Scientist: The target is small ribosomal subunit protein uS19c from Ostreococcus tauri.

Target sequence: MARSLKKGPFVADKLMKKIELLHSKGEKTVIQTWSRSSTITPIMIGHTIAVHNGREHIPVFVTDQMVGHKLGEFSPTRTFRGHVKSDKKSKR

Starting antibody Fv: VH: QVQLVQSGAEVKKPGASVKVSCKASGYTFTSGFMHWVRQAPGQGLEWIGYILIYYGKAYYNQKFKNRVTMTRDTSTSTAYMELSRLRSEDTAVYYCARLFVSSIVETYYLDIWGQGTTLTVSS VL: DIQMTQSPSSLSASVGDRVTITCKASQSLLSNGVNWLNWYQQKPGKAPKLLIYAASYLQSGVPSRFSGSGSGTDFTLTISPVQAEDFATYYCQQDVKNPATFGAGTKLELK

Every structure here is a model, and every effect on binding is predicted from such models rather than measured.

Numbering each chain sequentially, what happens in the first trial, with heavy F33N/S102N and light V96Y?

Colleague: Predicted affinity holds about level. Heavy Phe33 in CDR-H1 rests against target His23 and Ile45, whereas asparagine finds no lasting contact. Heavy 102 and light 96 only graze the target with either residue. A new hydrogen bond from heavy Ser31 to target Asp64 may help offset the missing ring, but the changes cannot be judged separately. The starting sequence remains the working design.

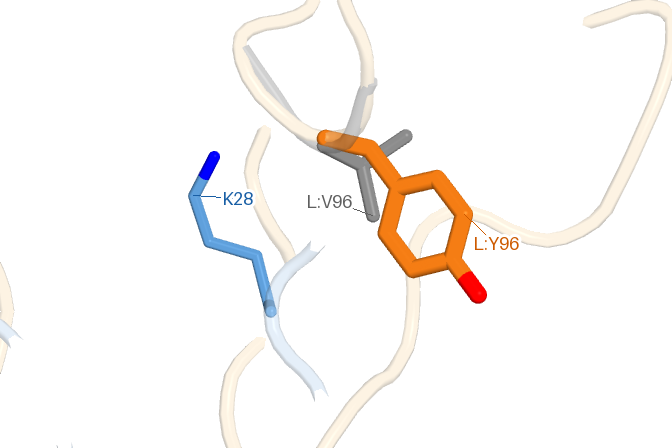
Light V96Y beside target Lys28, with the old side chain gray, the new one orange and the target's residues blue. Dashes in these pictures mark polar contacts in a single prediction; the text follows the consensus of the predictions, so the two can differ.

Scientist: What does light S31A do in CDR-L1?

Colleague: It ranks slightly better and becomes the working design. Alanine lacks serine's hydroxyl but lies against target Lys28 just the same. The differences are nearby: light Asn32 moves its hydrogen bond from target Thr48 to the Lys28 backbone, and light Asn98 bonds with the backbone of target Gly26 instead of His23 and Lys25. The small gain may come from how these loops settle.

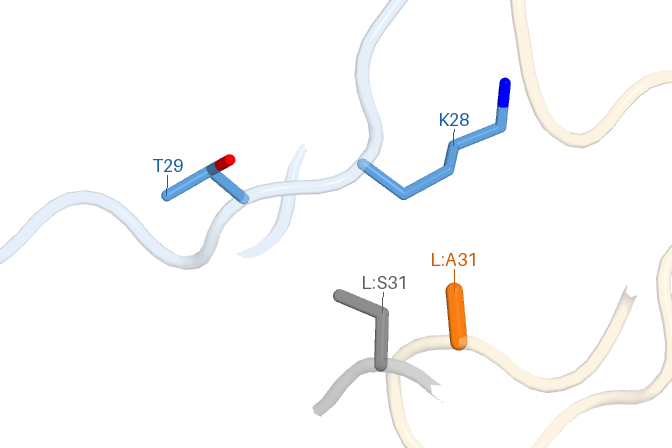
Light S31A with target Lys28 and Thr29.

Scientist: And heavy Y108N, in CDR-H3?

Colleague: The calculation has no real preference. Tyrosine hydrogen-bonds to target Lys28 and presses against both it and Gly46, while the shorter asparagine hardly reaches them. Hydrogen bonds appear from heavy Ser31 to target Asp64 and from heavy Tyr50 to the backbone of target His23, perhaps compensating. The working design keeps tyrosine.

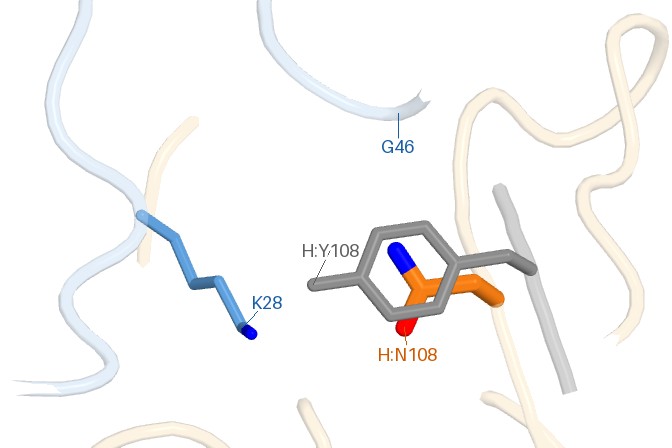
Heavy Y108N with target Lys28 and Gly46.

Scientist: How does its neighbor fare with heavy T107L?

Colleague: The predicted effect is neutral. Threonine only brushes target Phe61, and so does leucine. A larger nonpolar side chain could suit an aromatic ring, but it has to cover that ring to be useful, and this one apparently does not. Threonine stays.

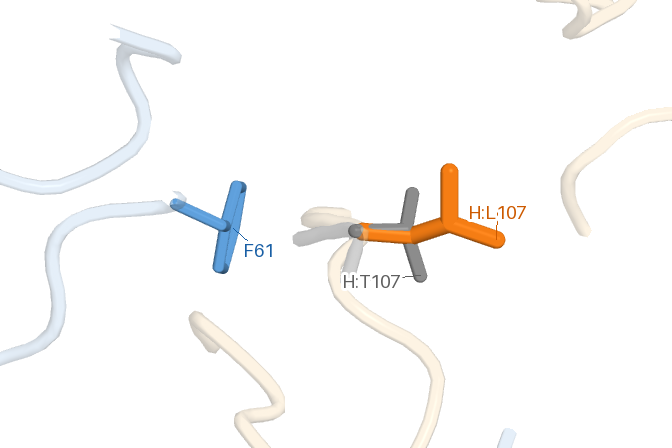
Heavy T107L beside target Phe61.

Scientist: What about heavy I53P/S103P together with light K97S?

Colleague: That trial ranks about the same, and none of it is carried forward. Heavy 53 has no stable contact before or after, heavy 103 skims target Thr63, and light 97 skims target Gly26. Proline restricts the backbone and serine removes a charge here, yet the combination seems tolerated, plausibly because these positions are peripheral.

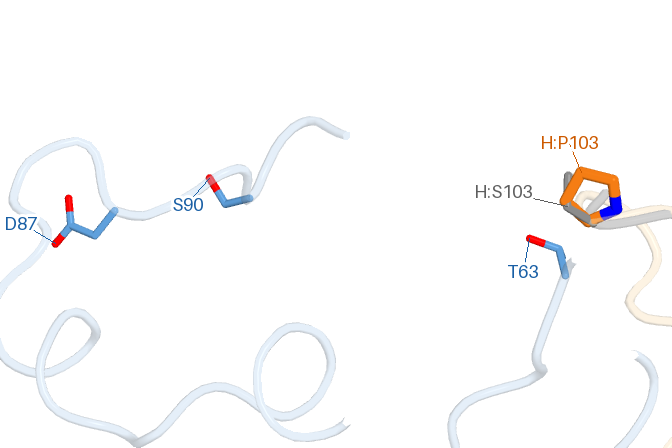
Heavy S103P with target Thr63, Asp87 and Ser90.

Scientist: What comes of heavy Y54E in CDR-H2?

Colleague: Predicted affinity barely moves. Glutamate lies against target Pro42 as tyrosine does, so that contact does not appear to require a ring. Neighboring heavy Tyr55 loses its own contact with that proline. Farther away, heavy Ser103 gains a hydrogen bond to target Lys89, while heavy Glu106 comes near the like charge of target Asp87. These shifts may cancel, and the change is left out.

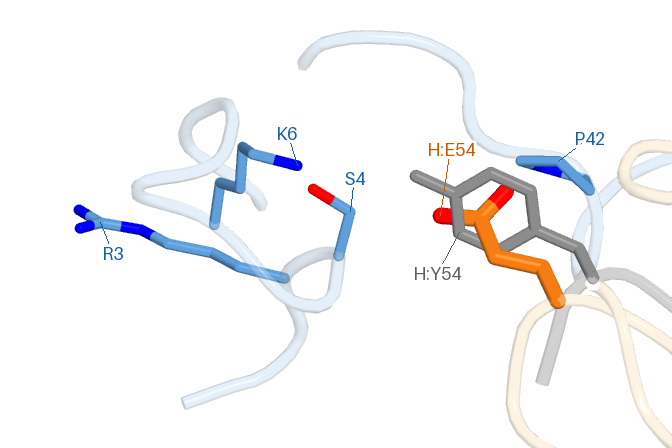
Heavy Y54E with target Arg3, Ser4, Lys6 and Pro42.

Scientist: And heavy Y50D, in the same loop?

Colleague: It performs about equally in silico. Tyrosine both hydrogen-bonds to target His23 and leans against it. Aspartate gives up the packing but preserves a hydrogen bond, as a carboxylate readily can with histidine. That suggests the polar interaction is the more important part. The working design retains tyrosine.

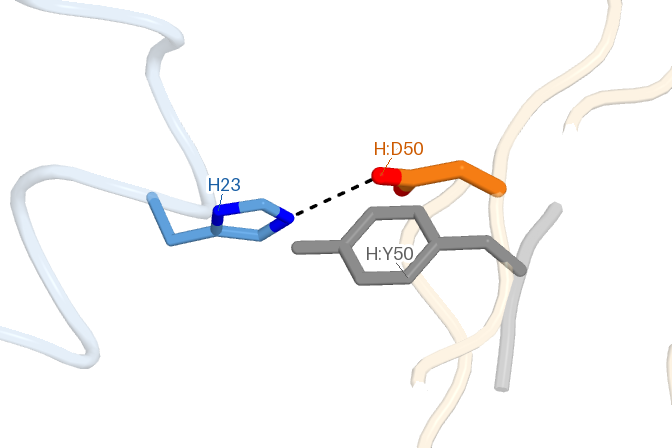
Heavy Y50D beside target His23.

Scientist: How does heavy Y59Q/T107W with light D95W turn out?

Colleague: It is strongly disfavored by the calculation and is dropped. In the working design, heavy Tyr59 covers target His23 and Ser24, heavy Thr107 grazes target Phe61, and the backbone of light Asp95 hydrogen-bonds to target Lys28. The variant cannot be placed reliably on the target, so its contacts are unknown. Losing a packed ring or crowding in tryptophans could each contribute, but no single change can be blamed.

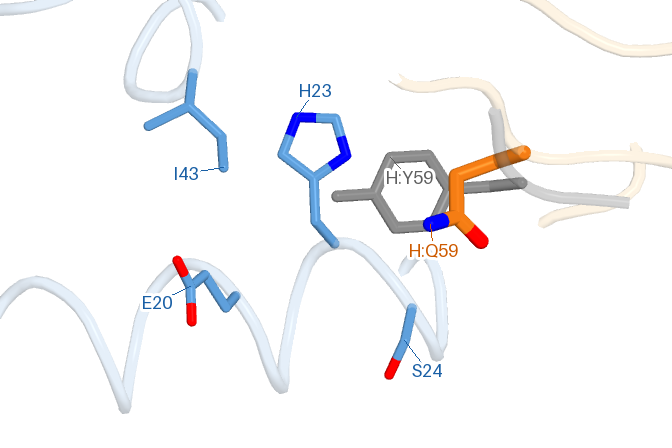
Heavy Y59Q with target Glu20, His23, Ser24 and Ile43.

Scientist: What is the result of light A31W/V34I/K97S?

Colleague: Predicted affinity rises, and all three changes enter the working design. Where alanine meets only target Lys28, light Trp31 spreads across Lys28, Thr29 and Val30 and hydrogen-bonds to the Lys28 backbone. An indole offers both a broad face and a hydrogen-bond donor, which suits an exposed loop. Light Ile34 has no lasting contact, and light Ser97 only brushes target Gly26, like the residues they replace. Meanwhile, target Lys28 loses its packing with heavy Tyr108 and its bond with light Asn32. Tryptophan makes the visible additions, but this trial does not isolate its contribution.

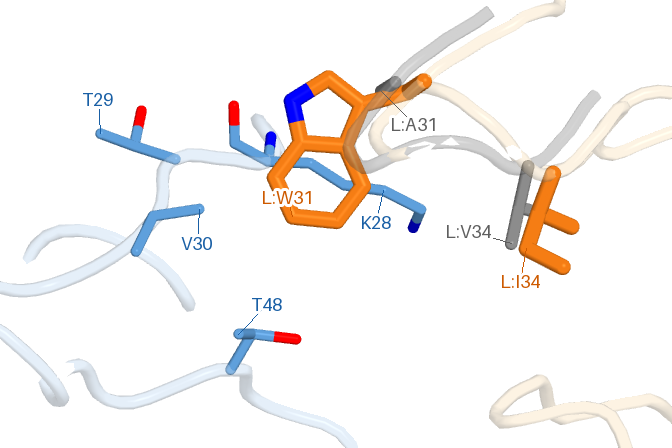
Light A31W/V34I with target Lys28, Thr29, Val30 and Thr48.

Scientist: What happens with heavy S102I in CDR-H3?

Colleague: The predicted effect is large and negative, so serine stays. It scarcely touches target Phe61, yet with isoleucine the model finds no convincing bound arrangement. Direct contacts do not explain this. Since asparagine is tolerated here in the first trial's combination, the trouble may be a bulky nonpolar side chain disturbing the loop's shape.

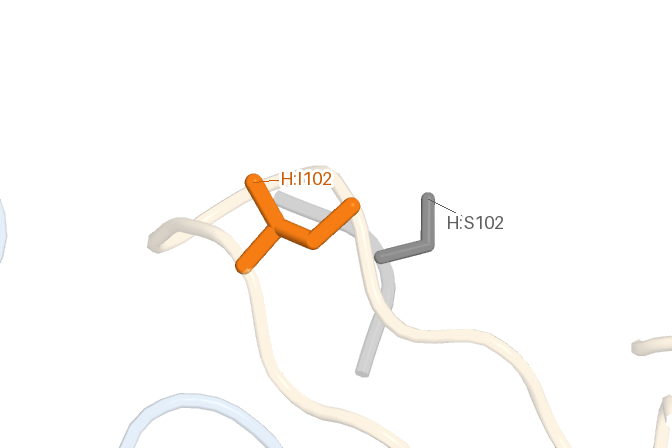
Heavy S102I, with the old binder laid onto the new pose and no target residue close enough to draw.

Scientist: And heavy S31Y, over in CDR-H1?

Colleague: It slightly outperforms the working design in silico and is carried forward. Serine only skirts target Pro42, Ile45 and Asp64. Tyrosine reaches far enough to settle against Pro42, Asp64 and Val67, with no contact lost elsewhere. Proline and valine offer nonpolar surfaces for a ring, which probably accounts for the modest gain.

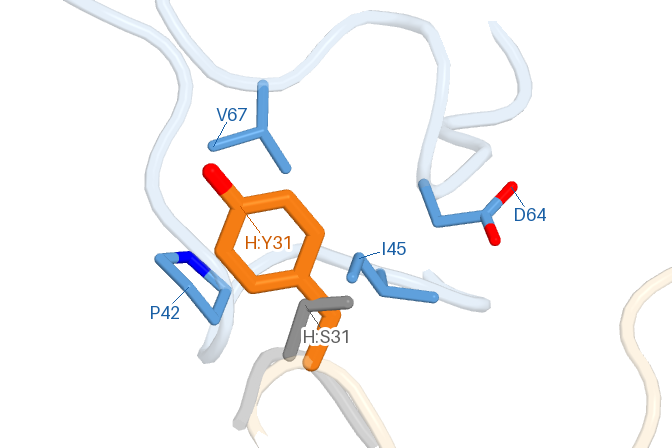
Heavy S31Y with target Pro42, Ile45, Asp64 and Val67.

Scientist: What does heavy Y50G do?

Colleague: Predicted affinity falls sharply, and tyrosine is kept. Glycine supplies neither the hydrogen bond to target His23 nor the packing against it. Heavy Phe33 also comes away from target His23 and Ile45, and heavy Tyr55 from target Pro42. Set beside the neutral aspartate result, this suggests that heavy 50 needs a side chain able to bond with the histidine. Glycine's flexibility might also loosen its surroundings.

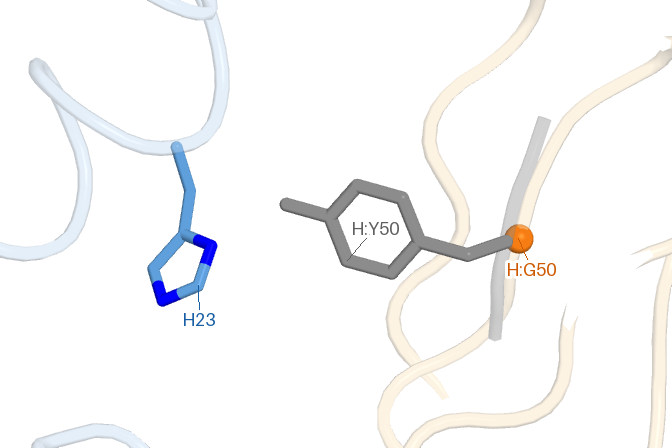
Heavy Y50G beside target His23.

Scientist: How about light W31G?

Colleague: It ranks about level with the working design, which keeps tryptophan. Glycine loses the hydrogen bond and the broad contact along target Lys28 to Val30, merely grazing Lys28. However, heavy Tyr108 regains its packing on that lysine, and light Asn32 meets target Val30. Neighbors may therefore substitute for the indole, which cautions against crediting tryptophan alone for the earlier gain.

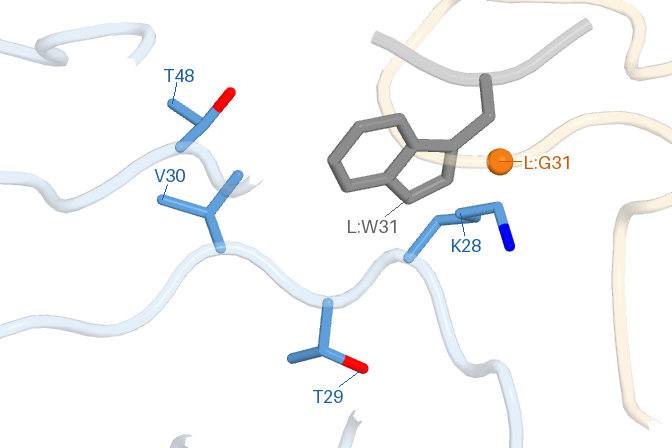
Light W31G with target Lys28, Thr29, Val30 and Thr48.

Scientist: Where does heavy Y108T land?

Colleague: It underperforms in silico and is set aside. Tyrosine hydrogen-bonds to target Lys28 and covers Gly46, while threonine only brushes target Gly46 and Phe61. The backbone of light Asp95 also loses its bond to that lysine. Asparagine at heavy 108 is neutral in an earlier working design and spares that bond, so the cost may reflect this wider loss or threonine's branched shape more than the missing ring alone.

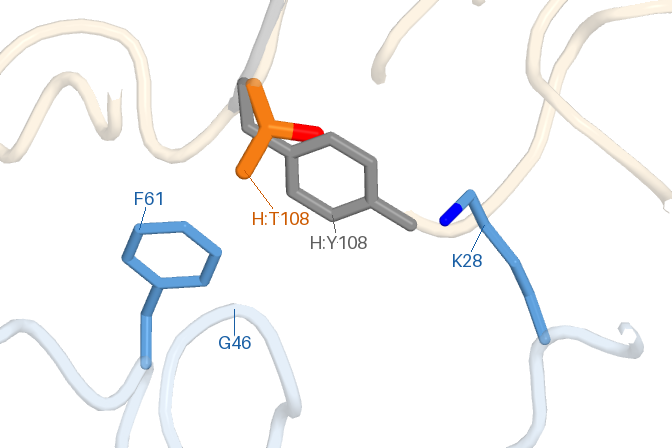
Heavy Y108T with target Lys28, Gly46 and Phe61.

Scientist: And heavy E106F, also in CDR-H3?

Colleague: The predicted effect is slightly negative, so glutamate remains. Both side chains rest against target Phe61, and pairing aromatic rings brings no new partner at this position. Elsewhere, light Val96 gains packing on target Lys28, while heavy Tyr50 loses its packing on target His23. The contacts give no clear reason for the small decline.

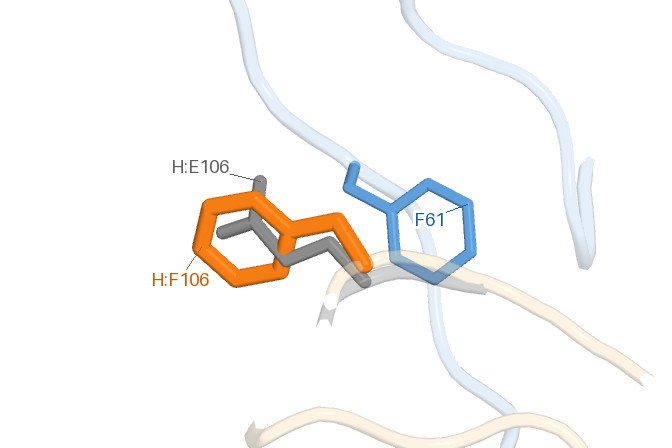
Heavy E106F beside target Phe61.

Scientist: What is predicted for heavy S102W?

Colleague: It ranks far worse and is not adopted. Serine's faint contact with target Phe61 gives way to a complex too uncertain to interpret, as with isoleucine. Tryptophan and isoleucine differ in shape but share bulk and hydrophobicity, strengthening the inference that this part of CDR-H3 needs something small and polar.

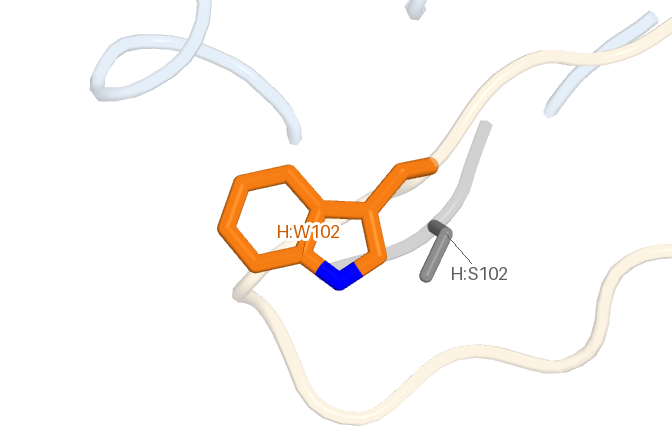
Heavy S102W, with the old binder superimposed on the new pose and no target residue near enough to show.

Scientist: What about heavy Y59V/Y108R combined with light N98S?

Colleague: Predicted affinity falls steeply, leaving the working design unchanged. Heavy Tyr59 hydrogen-bonds to target Glu20 and lies along the helix at Glu20, His23 and Ser24. Heavy Tyr108 bonds to target Lys28, and light Asn98 pairs backbone to backbone with target Gly26. No dependable pose emerges for the variant. Valine may be too short for the helix, and arginine may repel the lysine, but their effects cannot be separated.

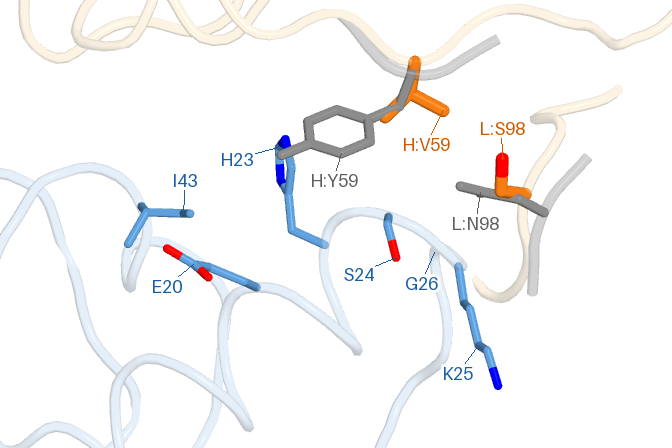
Heavy Y59V and light N98S with target Glu20, His23, Ser24, Lys25, Gly26 and Ile43.

Scientist: How does heavy E106P fare with light W31S/V96L?

Colleague: The combination is disfavored by the calculation and is not kept. Proline maintains the contact with target Phe61, and light Leu96 gains a hydrogen bond from its backbone to target Lys28. Light Ser31, however, gives up tryptophan's bond and packing along target Lys28 to Val30. Heavy Tyr50 also loses packing on target His23, and heavy Tyr55 its bond to target Thr41, while new heavy-chain contacts form with target Arg92. Because glycine is tolerated at light 31, losing the indole is unlikely to be the whole explanation.

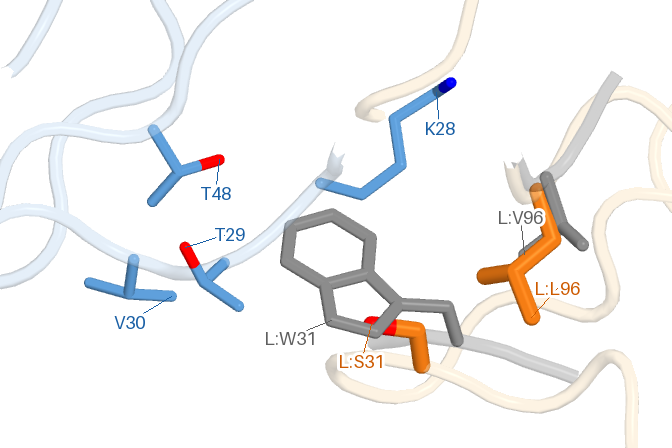
Light W31S/V96L with target Lys28, Thr29, Val30 and Thr48.

Scientist: And light W31Y?

Colleague: It ranks slightly worse, so tryptophan stays. Tyrosine covers the same target residues, Lys28, Thr29 and Val30, but bonds to the backbone of Thr29 and Val30 instead of Lys28. Light Asn32 also gains a bond to target Thr48. These contacts do not explain the dip, and they show that added hydrogen bonds need not raise predicted affinity.

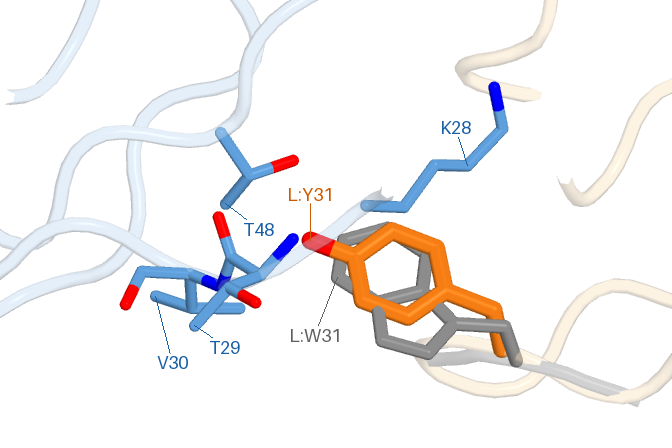
Light W31Y with target Lys28, Thr29, Val30 and Thr48.

Scientist: Which design ranks best overall?

Colleague: The one carrying heavy S31Y and light S31W/V34I/K97S, with light 31 having passed through alanine. It ranks far better than the start, and its interface is modeled with confidence.

Final sequence: VH: QVQLVQSGAEVKKPGASVKVSCKASGYTFTYGFMHWVRQAPGQGLEWIGYILIYYGKAYYNQKFKNRVTMTRDTSTSTAYMELSRLRSEDTAVYYCARLFVSSIVETYYLDIWGQGTTLTVSS VL: DIQMTQSPSSLSASVGDRVTITCKASQSLLWNGINWLNWYQQKPGKAPKLLIYAASYLQSGVPSRFSGSGSGTDFTLTISPVQAEDFATYYCQQDVSNPATFGAGTKLELK

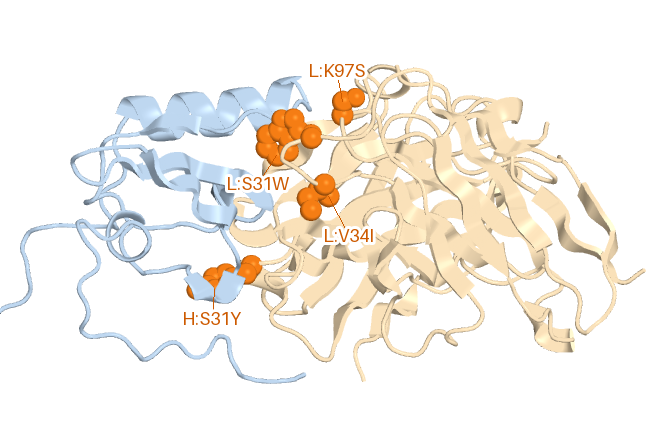
The whole final complex, with the target pale blue, the binder pale orange and the side chains that differ from the start as orange spheres.

Scientist: So what does this target want from a binder?

Colleague: The predictions favor aromatic and nonpolar coverage anchored by polar contacts. At the target helix bearing Glu20 and His23, heavy Lys57 supplies a salt bridge, heavy Tyr59 bonds and packs, and heavy 50 appears to need a hydrogen-bonding side chain, with tyrosine or aspartate serving. Around target Pro42 and Ile43, heavy Leu52, Tyr54 and Tyr55 provide packing, and tyrosine at heavy 31 extends it to target Asp64 and Val67 for a slight predicted gain. Heavy Val101 and Glu106 cover target Phe61.

Target Lys28 is surrounded by heavy Tyr108, light Trp31, light Trp36 and the backbone of light Asp95, with light Asn98 holding nearby target Gly26. The calculation favors light Trp31 together with Ile34 and Ser97, although glycine at light 31 does about as well in that setting.

The predictions argue against bulky nonpolar residues at heavy 102, glycine at heavy 50 and threonine at heavy 108. Replacing heavy Tyr59 also looks risky, though that evidence comes only from combined changes. They favor keeping the hydrogen bonds to target His23 and Lys28, adding a ring where it can reach uncovered nonpolar surface, and leaving heavy 102 small and polar even though it hardly meets the target.